How does one small protein cover a surface that mixes greasy side chains, charged ones and the bare backbone of a strand? That is the problem posed by this site on an AsnC family transcriptional regulator from Halobacteria, where a helix lies beside a sheet. The binder is a nanobody. All structures and binding outcomes here come from computation rather than measurement.

The target, possibly one domain of the full protein: MVDAYAMIDAATGTSAEVCETLRDAEGIAAAYVITGDFDVIVELTGDDPHDLLETVTTTIRPLEGVGTTRTYVCID

The starting nanobody: EVQLVESGGGVVQPGGSLRLSCAASGSDGRILNVYWYRQAAGIERELIATISFSGTPYYVDSVKGRFTISRDNSENTMYLQMNSLRAEDTGLYYCAAMFDFTGYWEDYWGQGTLVTVSS

Folding the sequences together gives this model.
Amino acid sequence: MVDAYAMIDAATGTSAEVCETLRDAEGIAAAYVITGDFDVIVELTGDDPHDLLETVTTTIRPLEGVGTTRTYVCID
Amino acid sequence: EVQLVESGGGVVQPGGSLRLSCAASGSDGRILNVYWYRQAAGIERELIATISFSGTPYYVDSVKGRFTISRDNSENTMYLQMNSLRAEDTGLYYCAAMFDFTGYWEDYWGQGTLVTVSS
């Protein structure tokens, strides 16, 4: 079981919808709209790092409004 | 600074072929997954193909069998071979790539290259 936090840059006016969609998605434990350089932060969970990469690739990045993402994989 | 630069776009007749390239520079990070998107006028940008670090490709149905994504990890260059082009393939094509930096993964986008399929 591995966890990660992904920060998502979202197009103007899309942050709330991106966040709401991701809260219900498989592999995503939590999602929040945030302040700062990124617009949304999500907590990812999976069996190994490949599951986390797949979630970013197939669940997060296809969503309308998603631009750049940055993912920190937890080491504990 | 990471840069992704697409090239290879142009004007081609229906049934023709084009090969798009995406060259990555400015990073010591390893490229994980590579993405190609396209955006036709008046339509939302669409993810059309991916290729993993291990070389496993995925395609949406509208391009499956006609487009081939590939990568050259030694040259940090990614490709999209487009065959049997149709008018509906016209659009701006973007590459994007996720980089494996020490401590985090981050993705970057190119500026896009225009493909026009017209008789």

Numbering runs sequentially along each chain, without an antibody scheme. At the start, the binder's CDR3 pairs with target T69 and T71 through backbone hydrogen bonds, while CDR1 and the framework meet the helix bearing L53, T57 and R61. Mutations are always in the binder, and each variant is compared with the working design, the best so far.

We begin with Y35T and D107V together. Y35 rests against target T57 and R61, while D107 in CDR3 forms a salt bridge with R61 and hydrogen bonds with T69. The pair is expected to hurt. No reliable pose emerges, so the cause is an inference: valine cannot supply the charge, and threonine has far less reach than tyrosine.

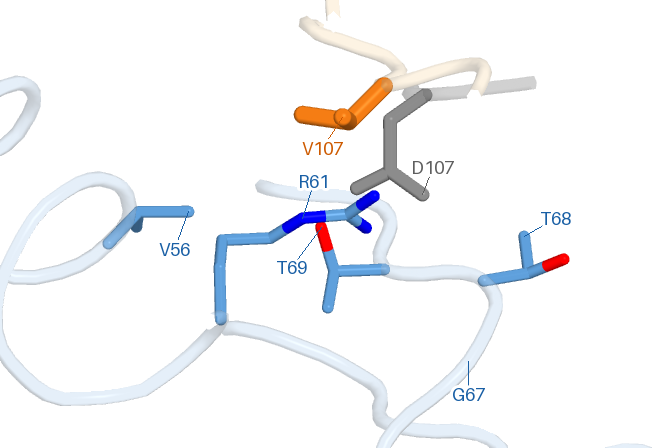
D107V beside target V56, R61 and G67 to T69, with the old side chain gray, the new one orange and the target's residues blue. Each close-up shows one of several predicted models, with close polar atoms joined by dashes; only those that persist from model to model count as bonds in the text.

N33Y enlarges a CDR1 residue that touches target L53. The prediction is essentially unchanged, and the mutation is not kept. Tyrosine meets the same leucine, so its ring seems to find nothing extra to do.

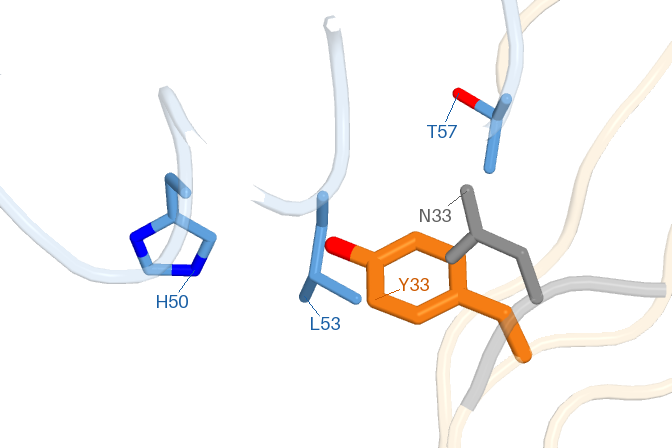
N33Y near target H50, L53 and T57.

W105E replaces the CDR3 tryptophan that lies against target L53, T71 and V73 and pairs with the backbone of T71. The modelled interaction gets weaker. The binder can no longer be placed with confidence, plausibly because a carboxylate is costly to bury on this largely nonpolar patch.

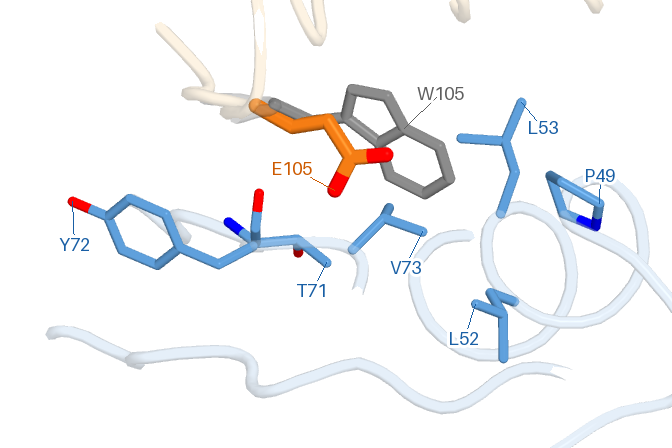
W105E laid onto the earlier pose, with target L52, L53, T71 and V73 among its neighbours.

Another variant combines N33D, at the contact with target L53, and D107P, at the contacts with R61 and T69. It comes out behind in the prediction, with an uncertain pose. Proline lacks both the charge and the backbone NH used in strand pairing, though N33D may share the blame.

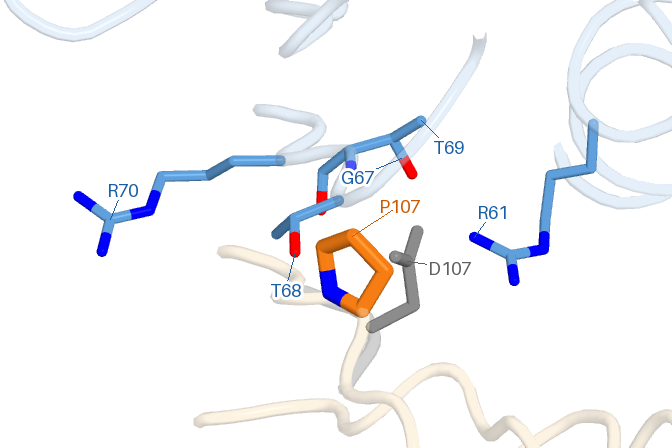
D107P laid onto the earlier pose, near target R61 and G67 to R70.

D107A alone trims the side chain that engages target R61 and T69 to a methyl group. The result is a predicted loss, again without a dependable pose. Since alanine can still make backbone hydrogen bonds, the carboxylate itself appears to matter.

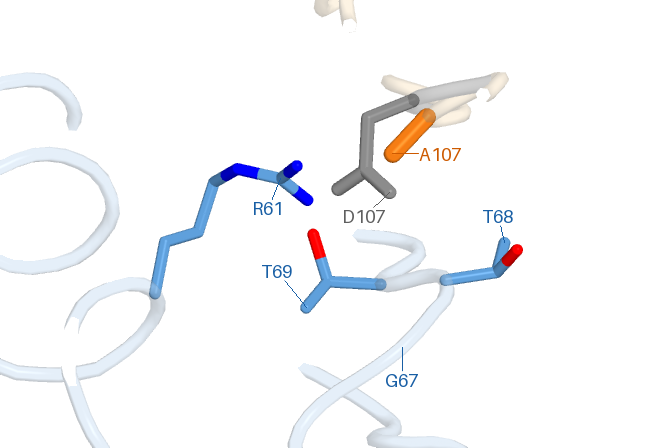
D107A laid onto the earlier pose, near target R61 and G67 to T69.

M98L exchanges a CDR3 methionine touching target L53 for a shorter, branched residue. The predicted effect is positive, and this becomes the working design. Leucine only grazes L53, V56 and T69, but its surroundings shift. Binder N33 gains contact with T57, and binder L47 with R61 and P62, while Y35 leaves T57, and D107 and W109 lose their packing against R61. Perhaps leucine lets the whole face settle differently.

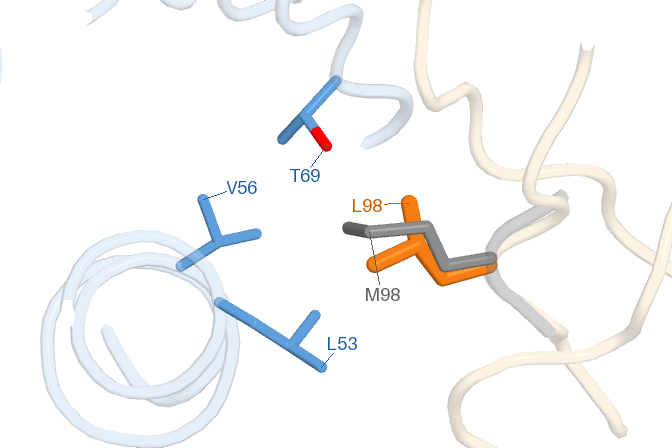
M98L with target L53, V56 and T69.

V34T in CDR1 and T102P in CDR3 alter residues with no lasting target contact. Together they bring a large predicted gain, and both are carried forward. Neither new residue engages the target, and the binder even gives up a hydrogen bond from N33 to T57 and the contact of L47 with R61, so contacts do not explain it. Proline might stiffen CDR3 in a useful shape, but the two mutations are not separated.

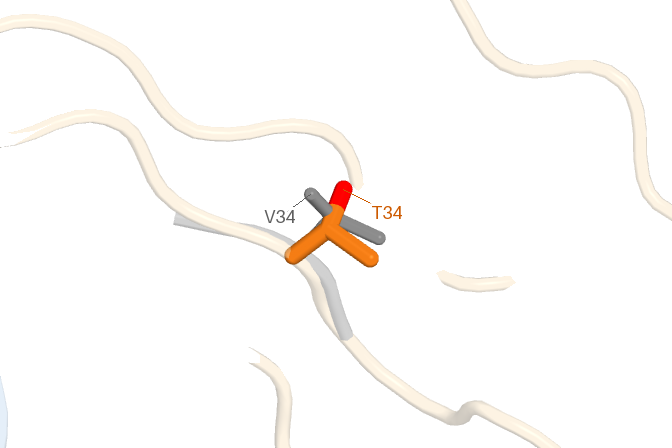
V34T, with no target residue close enough to draw.

D107Y puts an aromatic ring in place of the aspartate, which now touches target T68 as well as bonding to R61 and T69. The modelled interaction gets much weaker, and no convincing pose remains. Tyrosine forfeits the salt bridge and may also crowd the strand.

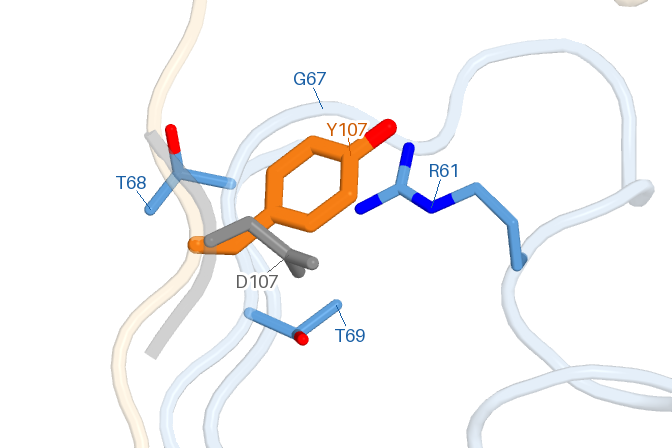
D107Y laid onto the earlier pose, beside target R61 and G67 to T69.

R30I and D100A remove charges from CDR1 and CDR3, at positions that do not steadily touch the target. This variant falls far behind in the prediction. The replacements make no steady contact either, leaving the result unexplained, although a change in loop shape is conceivable.

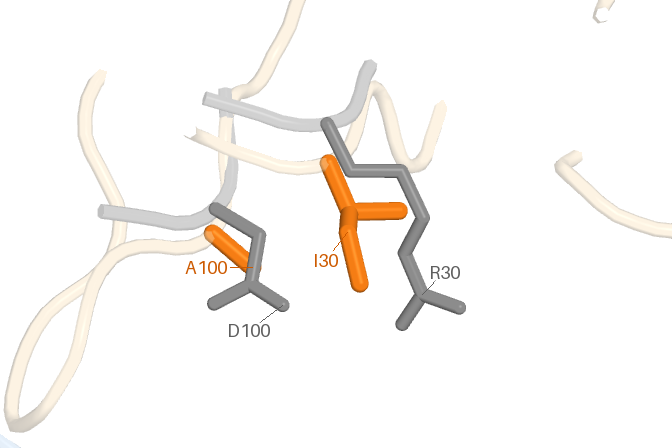
R30I and D100A, with no target residue within drawing range.

E106V changes the CDR3 glutamate that lies along target R70 and forms a salt bridge with it. It is expected to hurt badly. With no trustworthy pose to inspect, the simplest reading is that R70 needs an acidic partner, which valine cannot be.

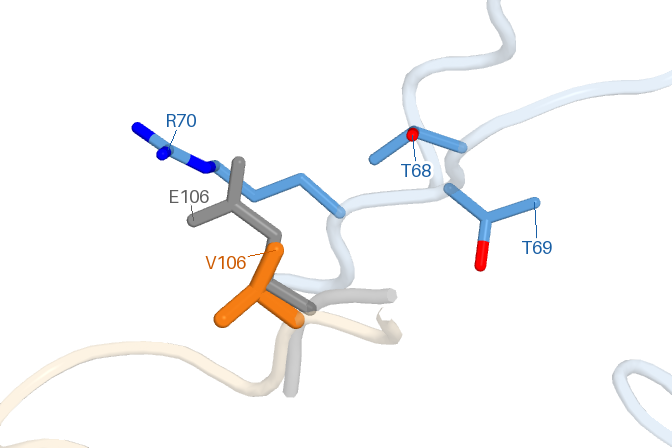
E106V beside target T68, T69 and R70.

F53L alters a CDR2 residue that has no steady target contact at this stage, and D107E lengthens the acid facing target R61 and T69. The predicted loss is large. Glutamate keeps the salt bridge and some hydrogen bonding to T69, but the backbone pairing there disappears. Binder W105 loses its packing on V56 and E106 its packing on R70, although N33 and Y35 gain hydrogen bonds to T57. The longer acid may push CDR3 off the strand, but F53L could also contribute.

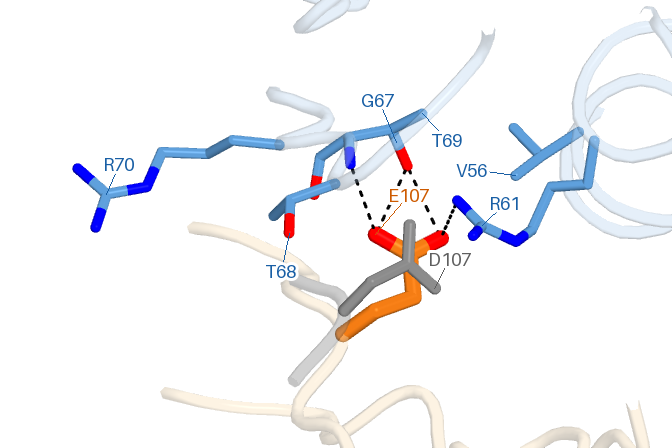
D107E with target V56, R61 and G67 to R70.

D28S in CDR1 comes with two reversions, L98M and P102T. Of the old residues, only L98 brushes the target, at L53, V56, T57 and T69. The predicted effect is strongly negative. Methionine returns to L53, and among other shifts binder Y35 regains T57, while N33, L47 and W105 lose T57, P62 and V56 respectively. This fits the earlier gains being undone, without showing which mutation costs most.

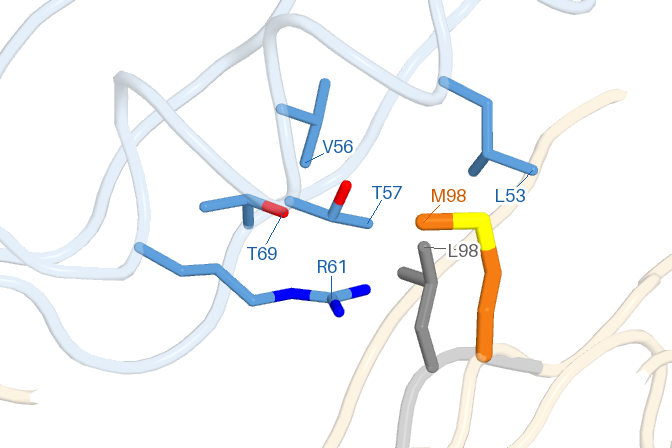
L98M among target L53, V56, T57, R61 and T69.

L32H and Y35R change CDR1 residues that lean on target L53 and R61 respectively. The modelled interaction becomes far weaker, and the pose is unresolved. Histidine makes a greasy contact more polar, and arginine would bring a positive charge up to R61, so either could be responsible.

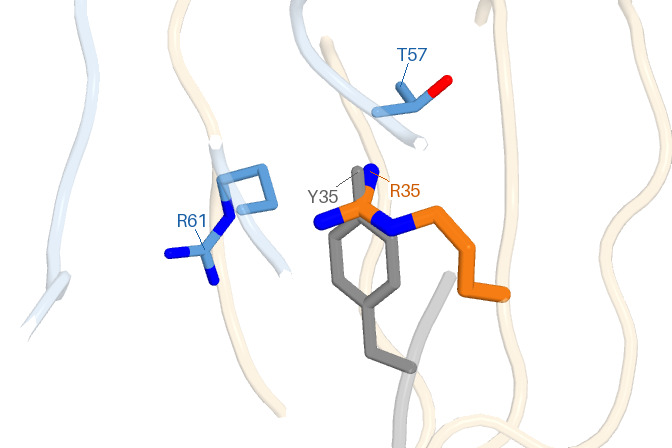
Y35R near target T57 and R61.

N33Y returns, now replacing a contact with target T57, together with Y58D at a CDR2 position that has no steady partner. The pair comes out far behind in the prediction. Y33 takes up L53, while binder L32 loses that leucine, L47 loses P62 and W105 loses V56. Added packing on T57 and R61 evidently does not compensate. N33Y was neutral earlier, which casts suspicion on Y58D, but the working design has changed since then.

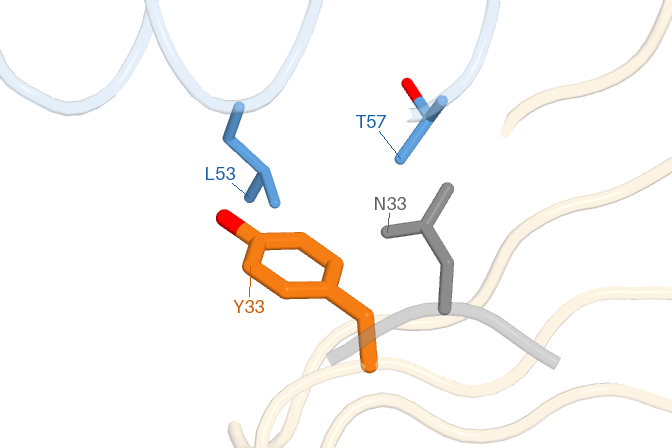
N33Y with target L53 and T57.

Y35W, Y104Q and W105L change three aromatics at once. Y35 touches target R61, Y104 lies on R70 and Y72, and W105 spans L52, L53, V56, T71 and V73. A large predicted loss follows, with no well-defined pose. The smaller CDR3 residues probably cover this surface poorly, though the extra bulk at 35 may matter too.

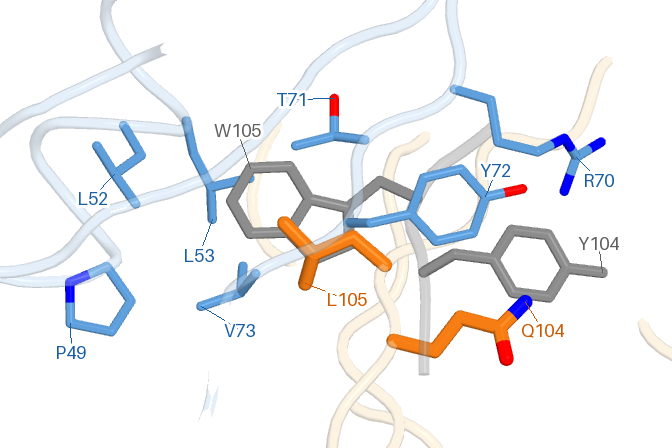
W105L and Y104Q laid onto the earlier pose, near target P49, L52, L53 and R70 to V73.

G29S, P57L and G103F place one mutation in each CDR. G29 and P57 have no steady target contact, and G103 just skims target T71 and Y72. The variant comes out ahead in the prediction and becomes the working design. F103 makes only glancing contact with Y72, while binder N33 recovers its hydrogen bond to T57 and W105 loses V56. These small shifts hardly explain the gain, and no single mutation can claim it.

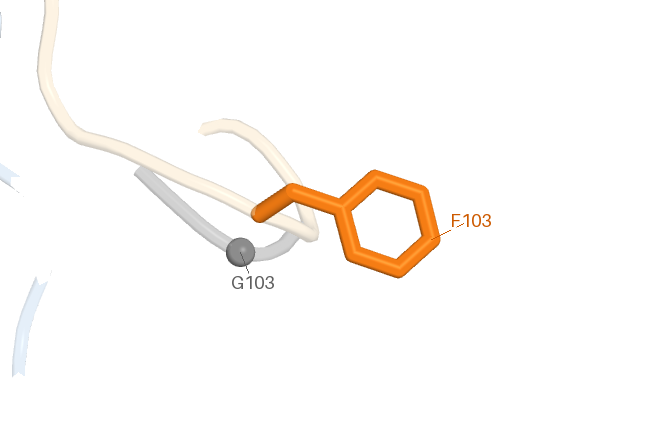
G103F, with no target residue near enough to show.

F53R, S54D and D100A change the charges of CDR2 and CDR3. F53 by now rests on target H50 and L53, whereas S54 and D100 have no steady partner. The combination is expected to hurt and is set aside. None of the new residues holds a target contact. Losing the phenyl ring from the helix is a plausible cause, but D100A also appeared in an earlier losing variant.

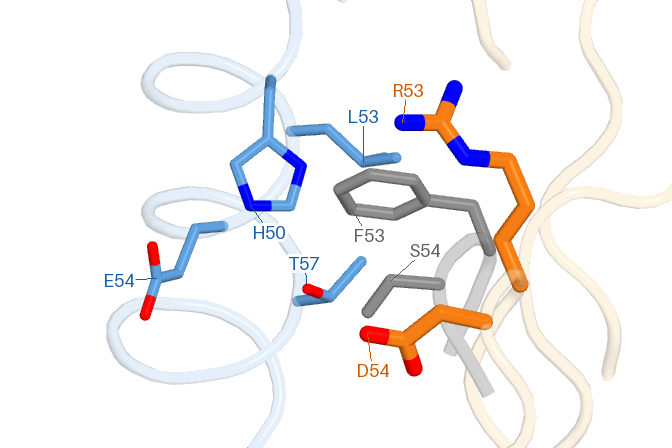
F53R and S54D near target H50, L53, E54 and T57.

The best design overall carries G29S, V34T, P57L, M98L, T102P and G103F. It comes out far ahead of the start in the prediction, and its interface is modelled with confidence.

Its sequence: EVQLVESGGGVVQPGGSLRLSCAASGSDSRILNTYWYRQAAGIERELIATISFSGTLYYVDSVKGRFTISRDNSENTMYLQMNSLRAEDTGLYYCAALFDFPFYWEDYWGQGTLVTVSS

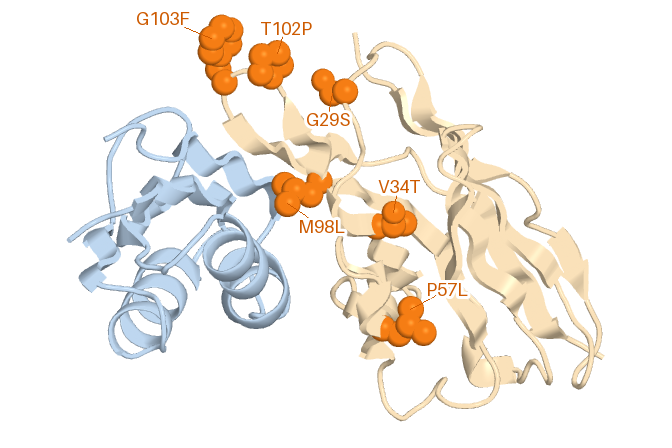
The final complex, with the target pale blue, the binder pale orange and side chains that differ from the start as orange spheres.

The predictions favor a binder whose CDR3 pairs with the target backbone at T69 and T71 and offers an acid to each nearby arginine: aspartate at 107 for R61, and glutamate at 106 for R70. They favor a large aromatic at 105, covering target L52, L53 and V73. Around this core, with less direct evidence, binder Y104 lies on R70 and Y72, Y35 and Y37 meet R61, L32 and F53 give L53 nonpolar company, and N33 hydrogen bonds to T57.

Positions with little or no contact count as well. The predictions prefer leucine at 98, the binder's T34 and P102 as a pair, and its S29, L57 and F103 as a set. They argue against removing either interface acid or putting an acid at 105. Judging only from combined mutations, they also disfavor lengthening D107, bringing a positive charge toward target R61, and stripping the loop charges at binder R30 and D100.